# Editing a nanobody against an ATP-cone protein

The surface covered by this nanobody is helical and rich in positive charge. Its arginines and lysines offer charged tips for salt bridges and long hydrocarbon stems for nonpolar contact. It belongs to an ATP-cone domain-containing protein from the DPANN group of archaea. All structures and outcomes here are computed predictions, and none comes from an experiment.

Target sequence: MTAIIKRSGKRQKFSKAKIKRAIEKAAQKGKVSKKERLKIAREISEGISKAFRRTRSVRASEVRRRILQRLETKSKASVRAWQQYDRKRRNKKRR

Starting nanobody: QVQLVESGGGLVQAGGSLRLSCAASGYTSYIYAMGWFRQAPGKEREGVAAMRSIGGDTLYADSVKGRFTISRDKGKNTVYLQMDSLKPEDTATYYCAAAFIDERDRRETQWGQGTQVTVSS

The two are predicted to dock like this:
């Protein structure tokens, strides 16, 4: 089972379901139709899961980069929405 | 992988028109741009026209602006090059290209085998 290494050094188990939900949320904020965002989330989460099937561990930043690279081919607005959410979360933690 | 099949080349008189088609198949989910290049004998391959998959932004070589139009079928991975007001200088092998993200998440380009366009005086 692939481990995701966070910036803090914390380890998490790879979760296709978590990735799928994150993509759906970003695509919803990017104004992608329900049918299309479910398809995009399924396809990207499946492809990312397959890409790391034989990988022991991977940095969270690398997983995120590969998700966003694929998502950009489907919806630039969804990539922007994902990045805005990341900025808000980081700013909140700094306070 | 991505496979590209071009069609529509041929021989045409100067001033005439041709329409090229390029159909992509296989691993097409992450194609982010498609376009046309050409190469005349003894010359370097040059870009002719390209279209982004999302948004449909287009780009043309200065030598073909106003004469060539790139388009595509919505929801399909088929692009077209409408070539009007053809000149002998447009004679070349025309190649379709698709830019995509491969299964290892690298940026790659797939090329077609090319189709000949010959414009006679």
């Amino acid at each position: 089972m692939t481990a995701i290494i966070k910036r803090s050094g914390k380890r998490q188990k790879f979760s296709k379901a978590k990735i799928k939900r994150a993509i759906e949320k970003a695509a919803q904020k990017g104004k992608v139709s329900k049918k299309e965002r479910l398809k995009i989330a399924r396809e990207i989460s499946e492809g990312i899961s397959k890409a790391f099937r034989r990988t022991r561990s991977v940095r969270a930043s690398e997983v995120r980069r590969r998700i966003l690279q694929r998502l950009e081919t489907k919806s630039k607005a969804s990539v922007r929405a994902w990045q805005q959410y990341d900025r808000k979360r980081r700013n909140k933690k700094r306070r | 992988q991505v496979q590209l099949v071009e069609s529509g080349g041929g021989l045409v008189q100067a001033g005439g028109s041709l329409r090229l088609s390029c159909a992509a198949s296989g691993y097409t989910s992450y194609i982010y741009a498609m376009g046309w290049f050409r190469q005349a004998p003894g010359k370097e391959r040059e870009g002719v026209a390209a279209m982004r998959s999302i948004g449909g932004d287009t780009l043309y070589a200065d030598s073909v602006k106003g004469r060539f139009t790139i388009s595509r079928d919505k929801g399909k991975n088929t692009v077209y090059l409408q070539m009007d007001s053809l000149k002998p200088e447009d004679t070349a092998t025309y190649y379709c290209a698709a830019a995509f993200i491969d299964e290892r998440d690298r940026r790659e380009t797939q090329w077609g085998q090319g189709t000949q366009v010959t414009v006679s005086s």

Numbering runs sequentially along each chain, without an antibody scheme. The nanobody's binding loops, CDR1, CDR2 and CDR3, mainly face the target stretch from Arg65 to Lys76. Every edit is to the nanobody, and each candidate is compared with the parent sequence, meaning the best design so far.

## Ser29Asn, Tyr30Thr and Ile54Asp

In CDR1, Ser29 makes a backbone hydrogen bond to target Lys74, and Tyr30 lies against target Ile44, Arg70 and Lys74. Ile54 in CDR2 rests on target Thr73 and Lys74. With all three replaced, computed binding goes down sharply. No reliable pose emerges, so new contacts cannot be read. Lost nonpolar surface is a plausible cause.

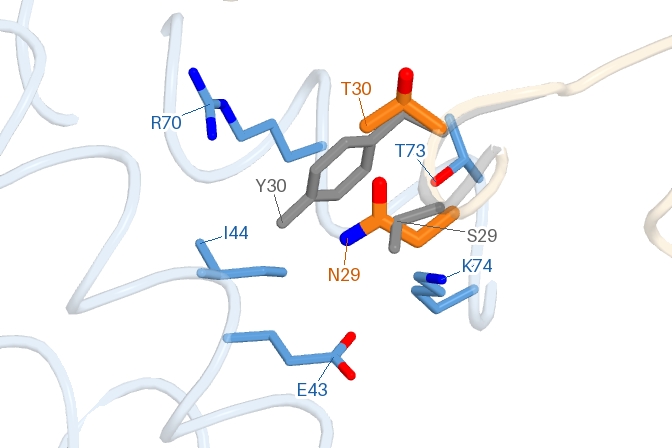
Tyr30Thr and Ser29Asn are overlaid on the parent pose near target Ile44, Arg70 and Lys74, with old side chains gray, new ones orange and target residues blue. Only one of the repeated predictions is pictured each time, with dashes for its possible hydrogen bonds; the text goes by what most predictions agree on, which may be fewer bonds.

## Ile54Tyr and Arg104Ser

Ile54 touches target Thr73 and Lys74, while Arg104 in CDR3 only grazes target Arg66. This candidate underperforms in silico. Its placement is uncertain, and the pair alone cannot show which edit is responsible.

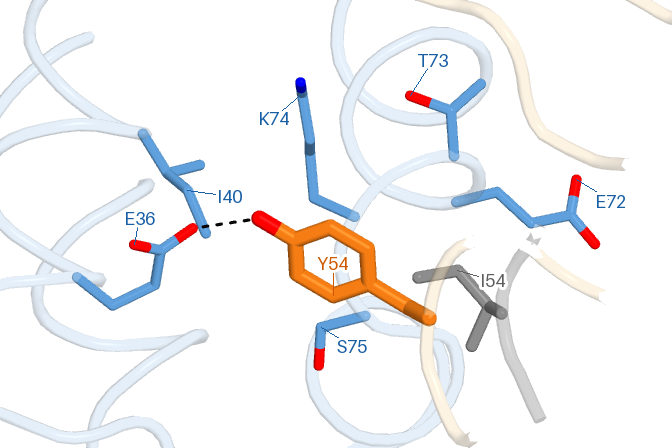
Ile54Tyr is shown near target Thr73, Lys74 and Ser75.

## Ile101Val and Arg104Ser

Ile101 in CDR3, which leans on target Gln69, is shortened, and Arg104 beside target Arg66 again becomes serine. Predicted affinity decreases steeply, with no dependable pose. Trimming both side chains may leave this version of the loop poorly supported.

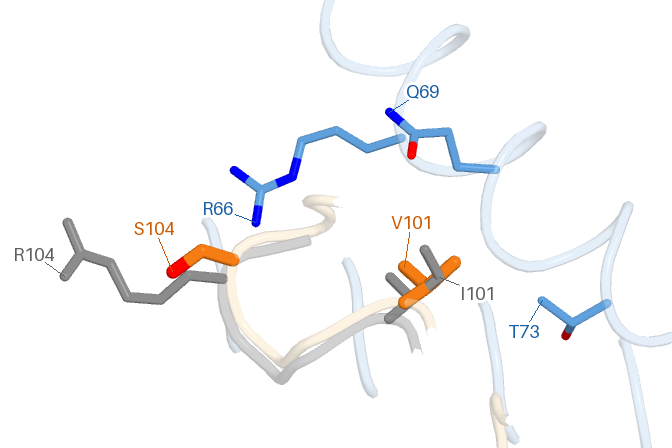
Ile101Val and Arg104Ser appear with target Arg66, Gln69 and Thr73.

## Ile101Ala, Arg104Thr and Asp105Gly

Ile101 contacts target Gln69, and Arg104 brushes target Arg66. Asp105 lies against target Arg66, forms salt bridges with it and Arg70, and makes a backbone hydrogen bond to Gln69. The candidate comes out far behind in the prediction and lacks a settled pose. Glycine cannot form those salt bridges, a likely cost, though the other edits may contribute.

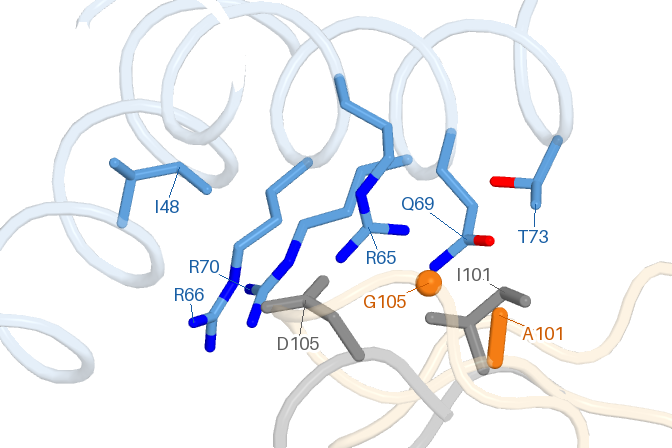
Asp105Gly and Ile101Ala are overlaid on the parent pose by target Arg66, Gln69 and Arg70.

## Arg104Ser

Now Arg104, with its marginal contact to target Arg66, is changed alone. The edit is predicted to diminish binding, and the pose becomes uncertain. So faint a contact does not explain the loss, but this edit could account for the setback of its pairing with Ile54Tyr.

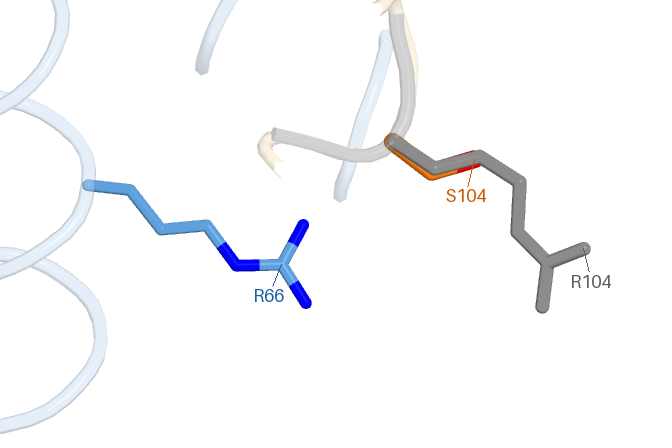
Arg104Ser is shown beside target Arg66.

## Tyr30Ile

Tyr30 spreads its ring across target Ile44, Arg70 and Lys74. With isoleucine there, computed binding goes down a long way, and the nanobody cannot be placed reliably. Hydrophobicity alone seems insufficient: the site probably needs the reach or flat face of tyrosine.

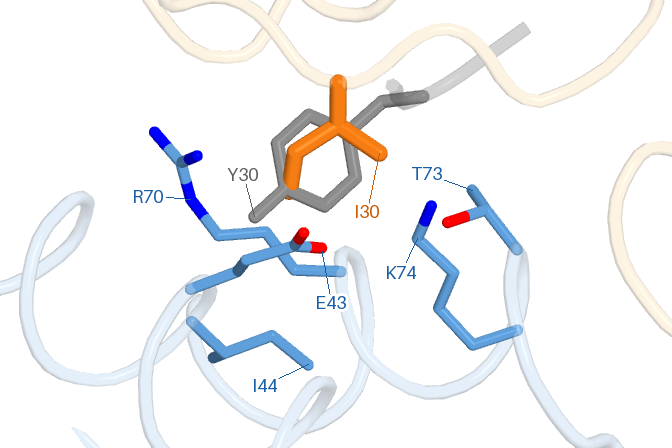
Tyr30Ile is drawn among target Ile44, Arg70 and Lys74.

## Ile54Asp and Ile101Leu

Ile54 meets target Thr73 and Lys74, and Ile101 meets target Gln69. The edited nanobody underperforms heavily in silico, with no trustworthy pose. Aspartate gives up nonpolar contact and leucine moves a branch point, and either could matter.

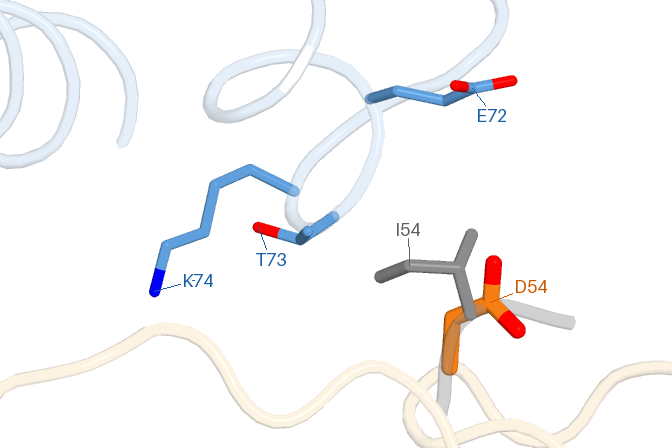
Ile54Asp is overlaid on the parent pose near target Glu72, Thr73 and Lys74.

## Ser29Asn

Ser29 hydrogen-bonds to target Lys74 through the backbone. Predicted affinity stays about level, and the parent sequence is retained. Asn29 keeps the same bond, as a backbone contact allows. The first candidate's loss therefore probably came from its other edits.

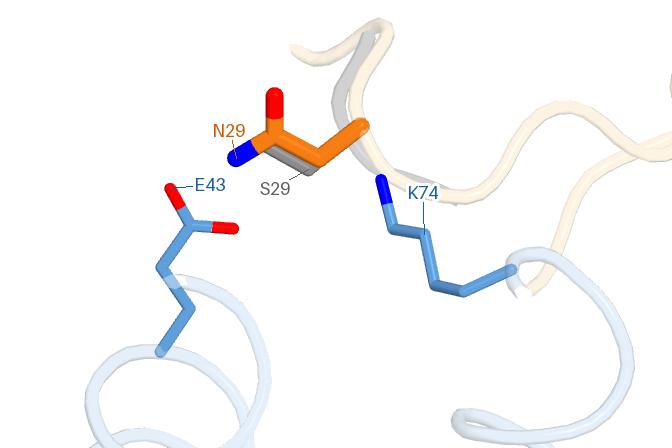
Ser29Asn appears with target Glu43 and Lys74.

## Ile101Arg, Asp105Tyr and Arg107Tyr

Ile101 rests on target Gln69, which Arg107 only skims, and Asp105 pairs with target Arg66 and Arg70. These edits are predicted to diminish binding greatly, and no clear pose remains. Losing the acid while placing arginine at 101 probably suits this positive surface poorly.

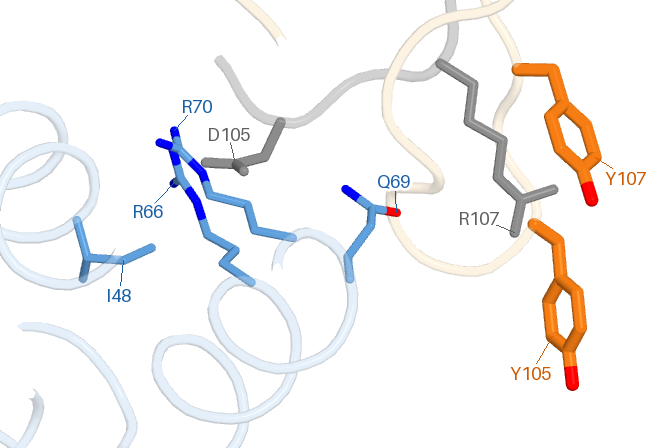
Asp105Tyr and Arg107Tyr are overlaid on the parent pose by target Arg66, Gln69 and Arg70.

## Ser29Asp, Ile101Thr and Arg106Ser

Ser29 has its backbone bond to target Lys74. Ile101 sits against target Gln69, with Arg106 at the edge of contact. In the prediction, the candidate comes out well behind, its position unresolved. A more polar residue at 101 may weaken packing, but no edit is isolated.

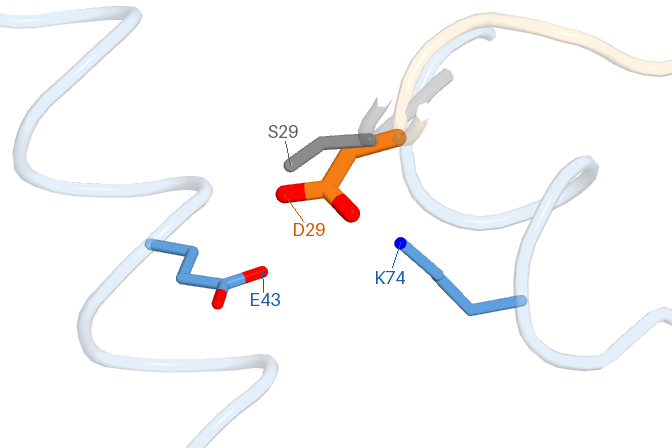
Ser29Asp is overlaid on the parent pose near target Glu43 and Lys74.

## Arg104Gly, Asp105Asn and Arg107Asn

Arg104 and Arg107 lightly touch target Arg66 and Gln69 respectively, while Asp105 bridges target Arg66 and Arg70. Predicted affinity decreases sharply, without a reliable pose. Asparagine keeps the shape of aspartate but drops its charge, which suggests that charge matters, although the flanking edits blur the comparison.

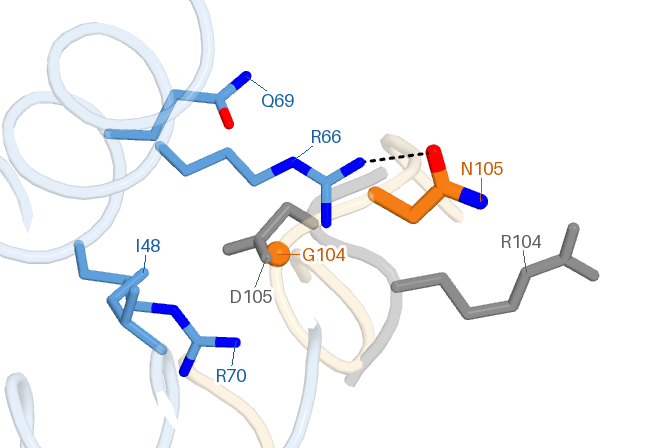
Asp105Asn and Arg104Gly are shown with target Arg66, Gln69 and Arg70.

## Ser29Tyr, Arg104Ile and Asp105Lys

Ser29 bonds to target Lys74, Arg104 grazes target Arg66, and Asp105 pairs with target Arg66 and Arg70. Computed binding goes down steeply, and the arrangement is uncertain. Lysine at 105 would face two arginines, so repulsion is a reasonable suspect.

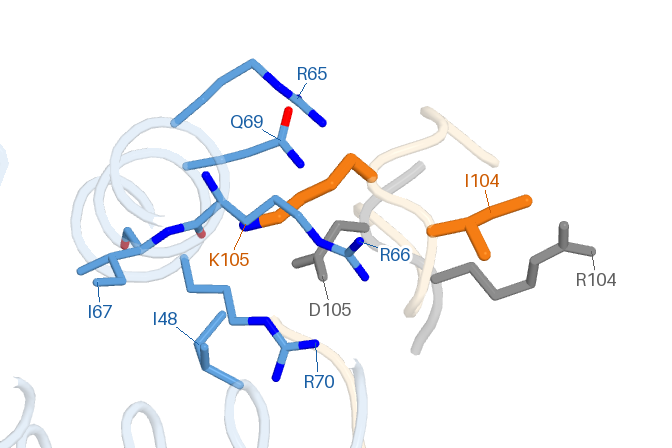
Asp105Lys and Arg104Ile are overlaid on the parent pose near target Arg65, Arg66 and Arg70.

## Tyr30Asp and Asp102Asn

Tyr30 covers target Ile44, Arg70 and Lys74, whereas Asp102 in CDR3 has only a glancing contact with target Arg70. The pair underperforms by a wide margin in silico and yields no firm pose. An acid near basic residues apparently cannot replace the ring, though Asp102Asn may share the cost.

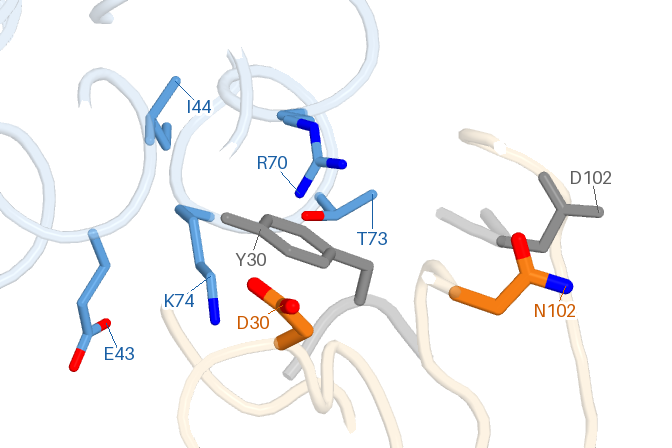
Tyr30Asp and Asp102Asn appear with target Ile44, Arg70 and Lys74.

## Tyr32Arg, Ile54Tyr and Phe100Tyr

Tyr32 in CDR1 rests on target Thr73, Ile54 touches target Thr73 and Lys74, and Phe100 in CDR3 has no stable target contact. This candidate comes out ahead in the prediction and becomes the parent sequence.

Tyr54 now lies along target Lys74, Ser75 and Lys76. Arg32 only brushes target Thr73, Tyr100 makes no lasting contact, and the nanobody's Glu103 loses a backbone bond to target Arg70. A broad ring against lysine stems may help, but the credit belongs to the three edits together.

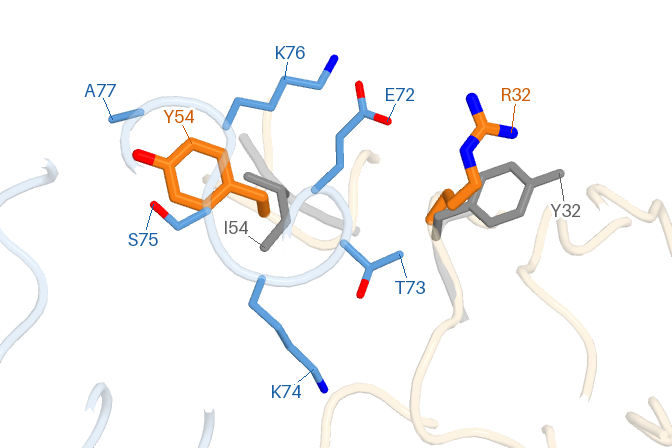
Ile54Tyr and Tyr32Arg are shown along target Thr73, Lys74, Ser75 and Lys76.

## Ile101Val

Ile101, against target Gln69, loses one carbon. Predicted affinity increases, and the edit is carried forward.

Val101 still touches target Gln69. The nanobody's Asp105 trades its backbone bond to Gln69 for one to target Arg65 and settles against target Arg70, while its Glu103 gains a backbone bond to target Arg66. The smaller side chain seems to let CDR3 reseat. Valine fared poorly alongside Arg104Ser in the starting design, so its benefit probably depends on context.

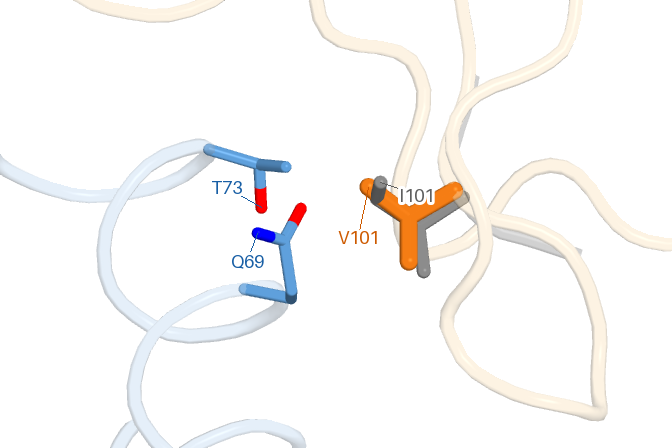
Ile101Val is drawn with target Gln69 and Thr73.

## Tyr27Leu, Arg32Phe and Arg104Val

In the current parent sequence, Tyr27 in CDR1 skims target Arg70, Arg32 forms a salt bridge with target Glu72, and Arg104 makes a backbone bond to target Arg65. The candidate falls far behind in the prediction, with no dependable pose. The lost salt bridge is one possible cause among three edits.

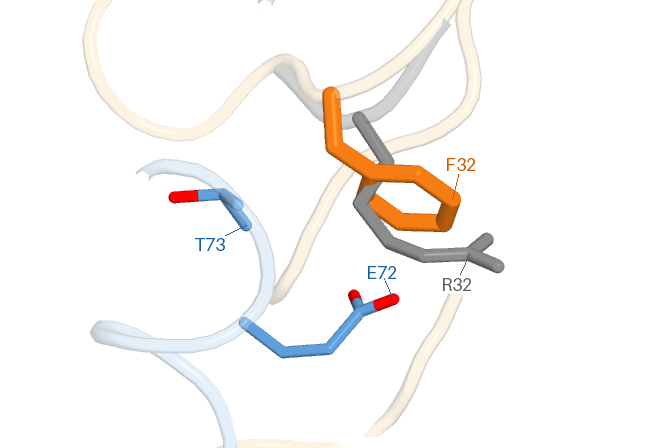
Arg32Phe is overlaid on the parent pose by target Glu72 and Thr73.

## Gly55Asp and Arg104Ser

Gly55 in CDR2 makes no stable target contact, and Arg104 has its backbone bond to target Arg65. Together the edits are predicted to boost binding, and both join the parent sequence.

Ser104 keeps the backbone bond, and Asp55 finds no steady partner. The nanobody's Arg52 no longer sits near the like charge of target Lys76, though its Arg106 now approaches target Arg65. Lower net positive charge may suit this basic surface. Yet Arg104Ser alone lowered computed binding in the starting design, so any benefit from it seems to need Asp55 or the intervening edits.

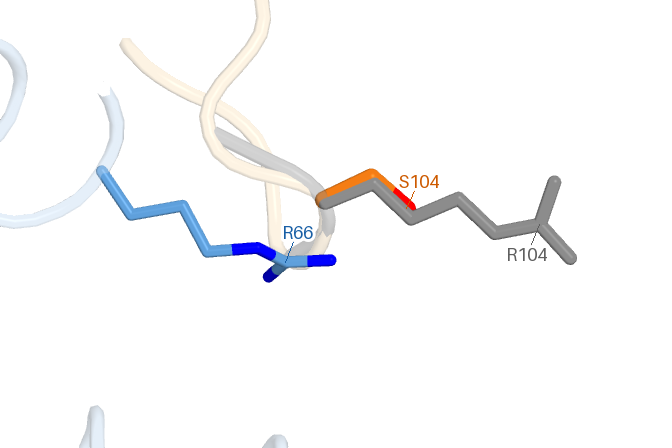
Arg104Ser appears next to target Arg66.

## Asp105Ile

Asp105 nestles against target Arg66 and Arg70, forms salt bridges with both, and makes a backbone bond to target Arg65. Computed binding goes down sharply, no reliable pose survives, and the edit is dropped. This isolated change supports the inference that the arginines need an acidic partner.

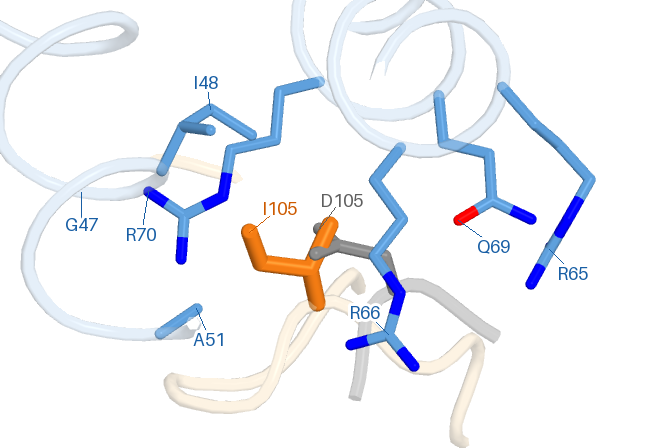
Asp105Ile is shown among target Arg65, Arg66, Gln69 and Arg70.

## What the predictions favor for this target

The best design carries Tyr32Arg, Ile54Tyr, Gly55Asp, Phe100Tyr, Ile101Val and Arg104Ser. It far outperforms the starting nanobody in silico, and its interface is predicted with confidence.

Final nanobody: QVQLVESGGGLVQAGGSLRLSCAASGYTSYIRAMGWFRQAPGKEREGVAAMRSYDGDTLYADSVKGRFTISRDKGKNTVYLQMDSLKPEDTATYYCAAAYVDESDRRETQWGQGTQVTVSS

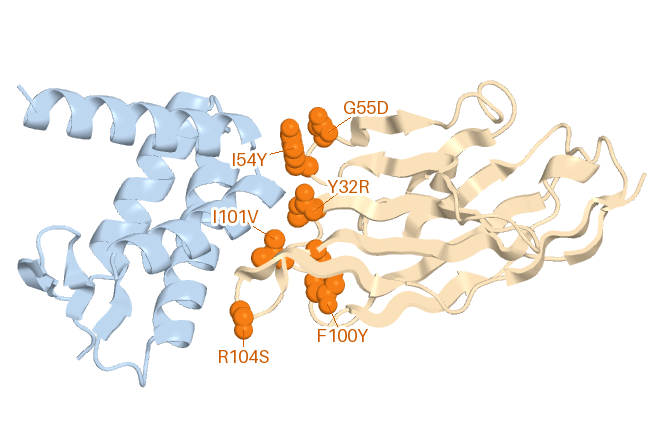
The final complex shows the target in pale blue and the nanobody in pale orange, with side chains that differ from the start as orange spheres.

The predictions favor two anchors, both present from the start. Tyr30 supplies an aromatic ring over target Ile44, Arg70, Thr73 and Lys74, and Asp105 supplies an acid for target Arg66 and Arg70. Every candidate replacing either falls far behind, including the single edits to isoleucine.

Around them, the modelled interface favors a small, branched, nonpolar Val101 against target Gln69. Tyr54 covers target Thr73, Lys74 and Lys76, and Arg32 rests on Thr73, although these two are supported only as part of a group. The nanobody's Arg107 hydrogen-bonds to target Gln69 and forms a salt bridge with target Glu72. Positions 29 and 104 bond through the backbone: 29 tolerates serine or asparagine, while serine at 104 depends on its context.

The predictions argue against removing the ring at 30, neutralizing or reversing the charge at 105, and, less firmly, placing polar or charged residues at 101. They also caution against judging an edit apart from the sequence around it.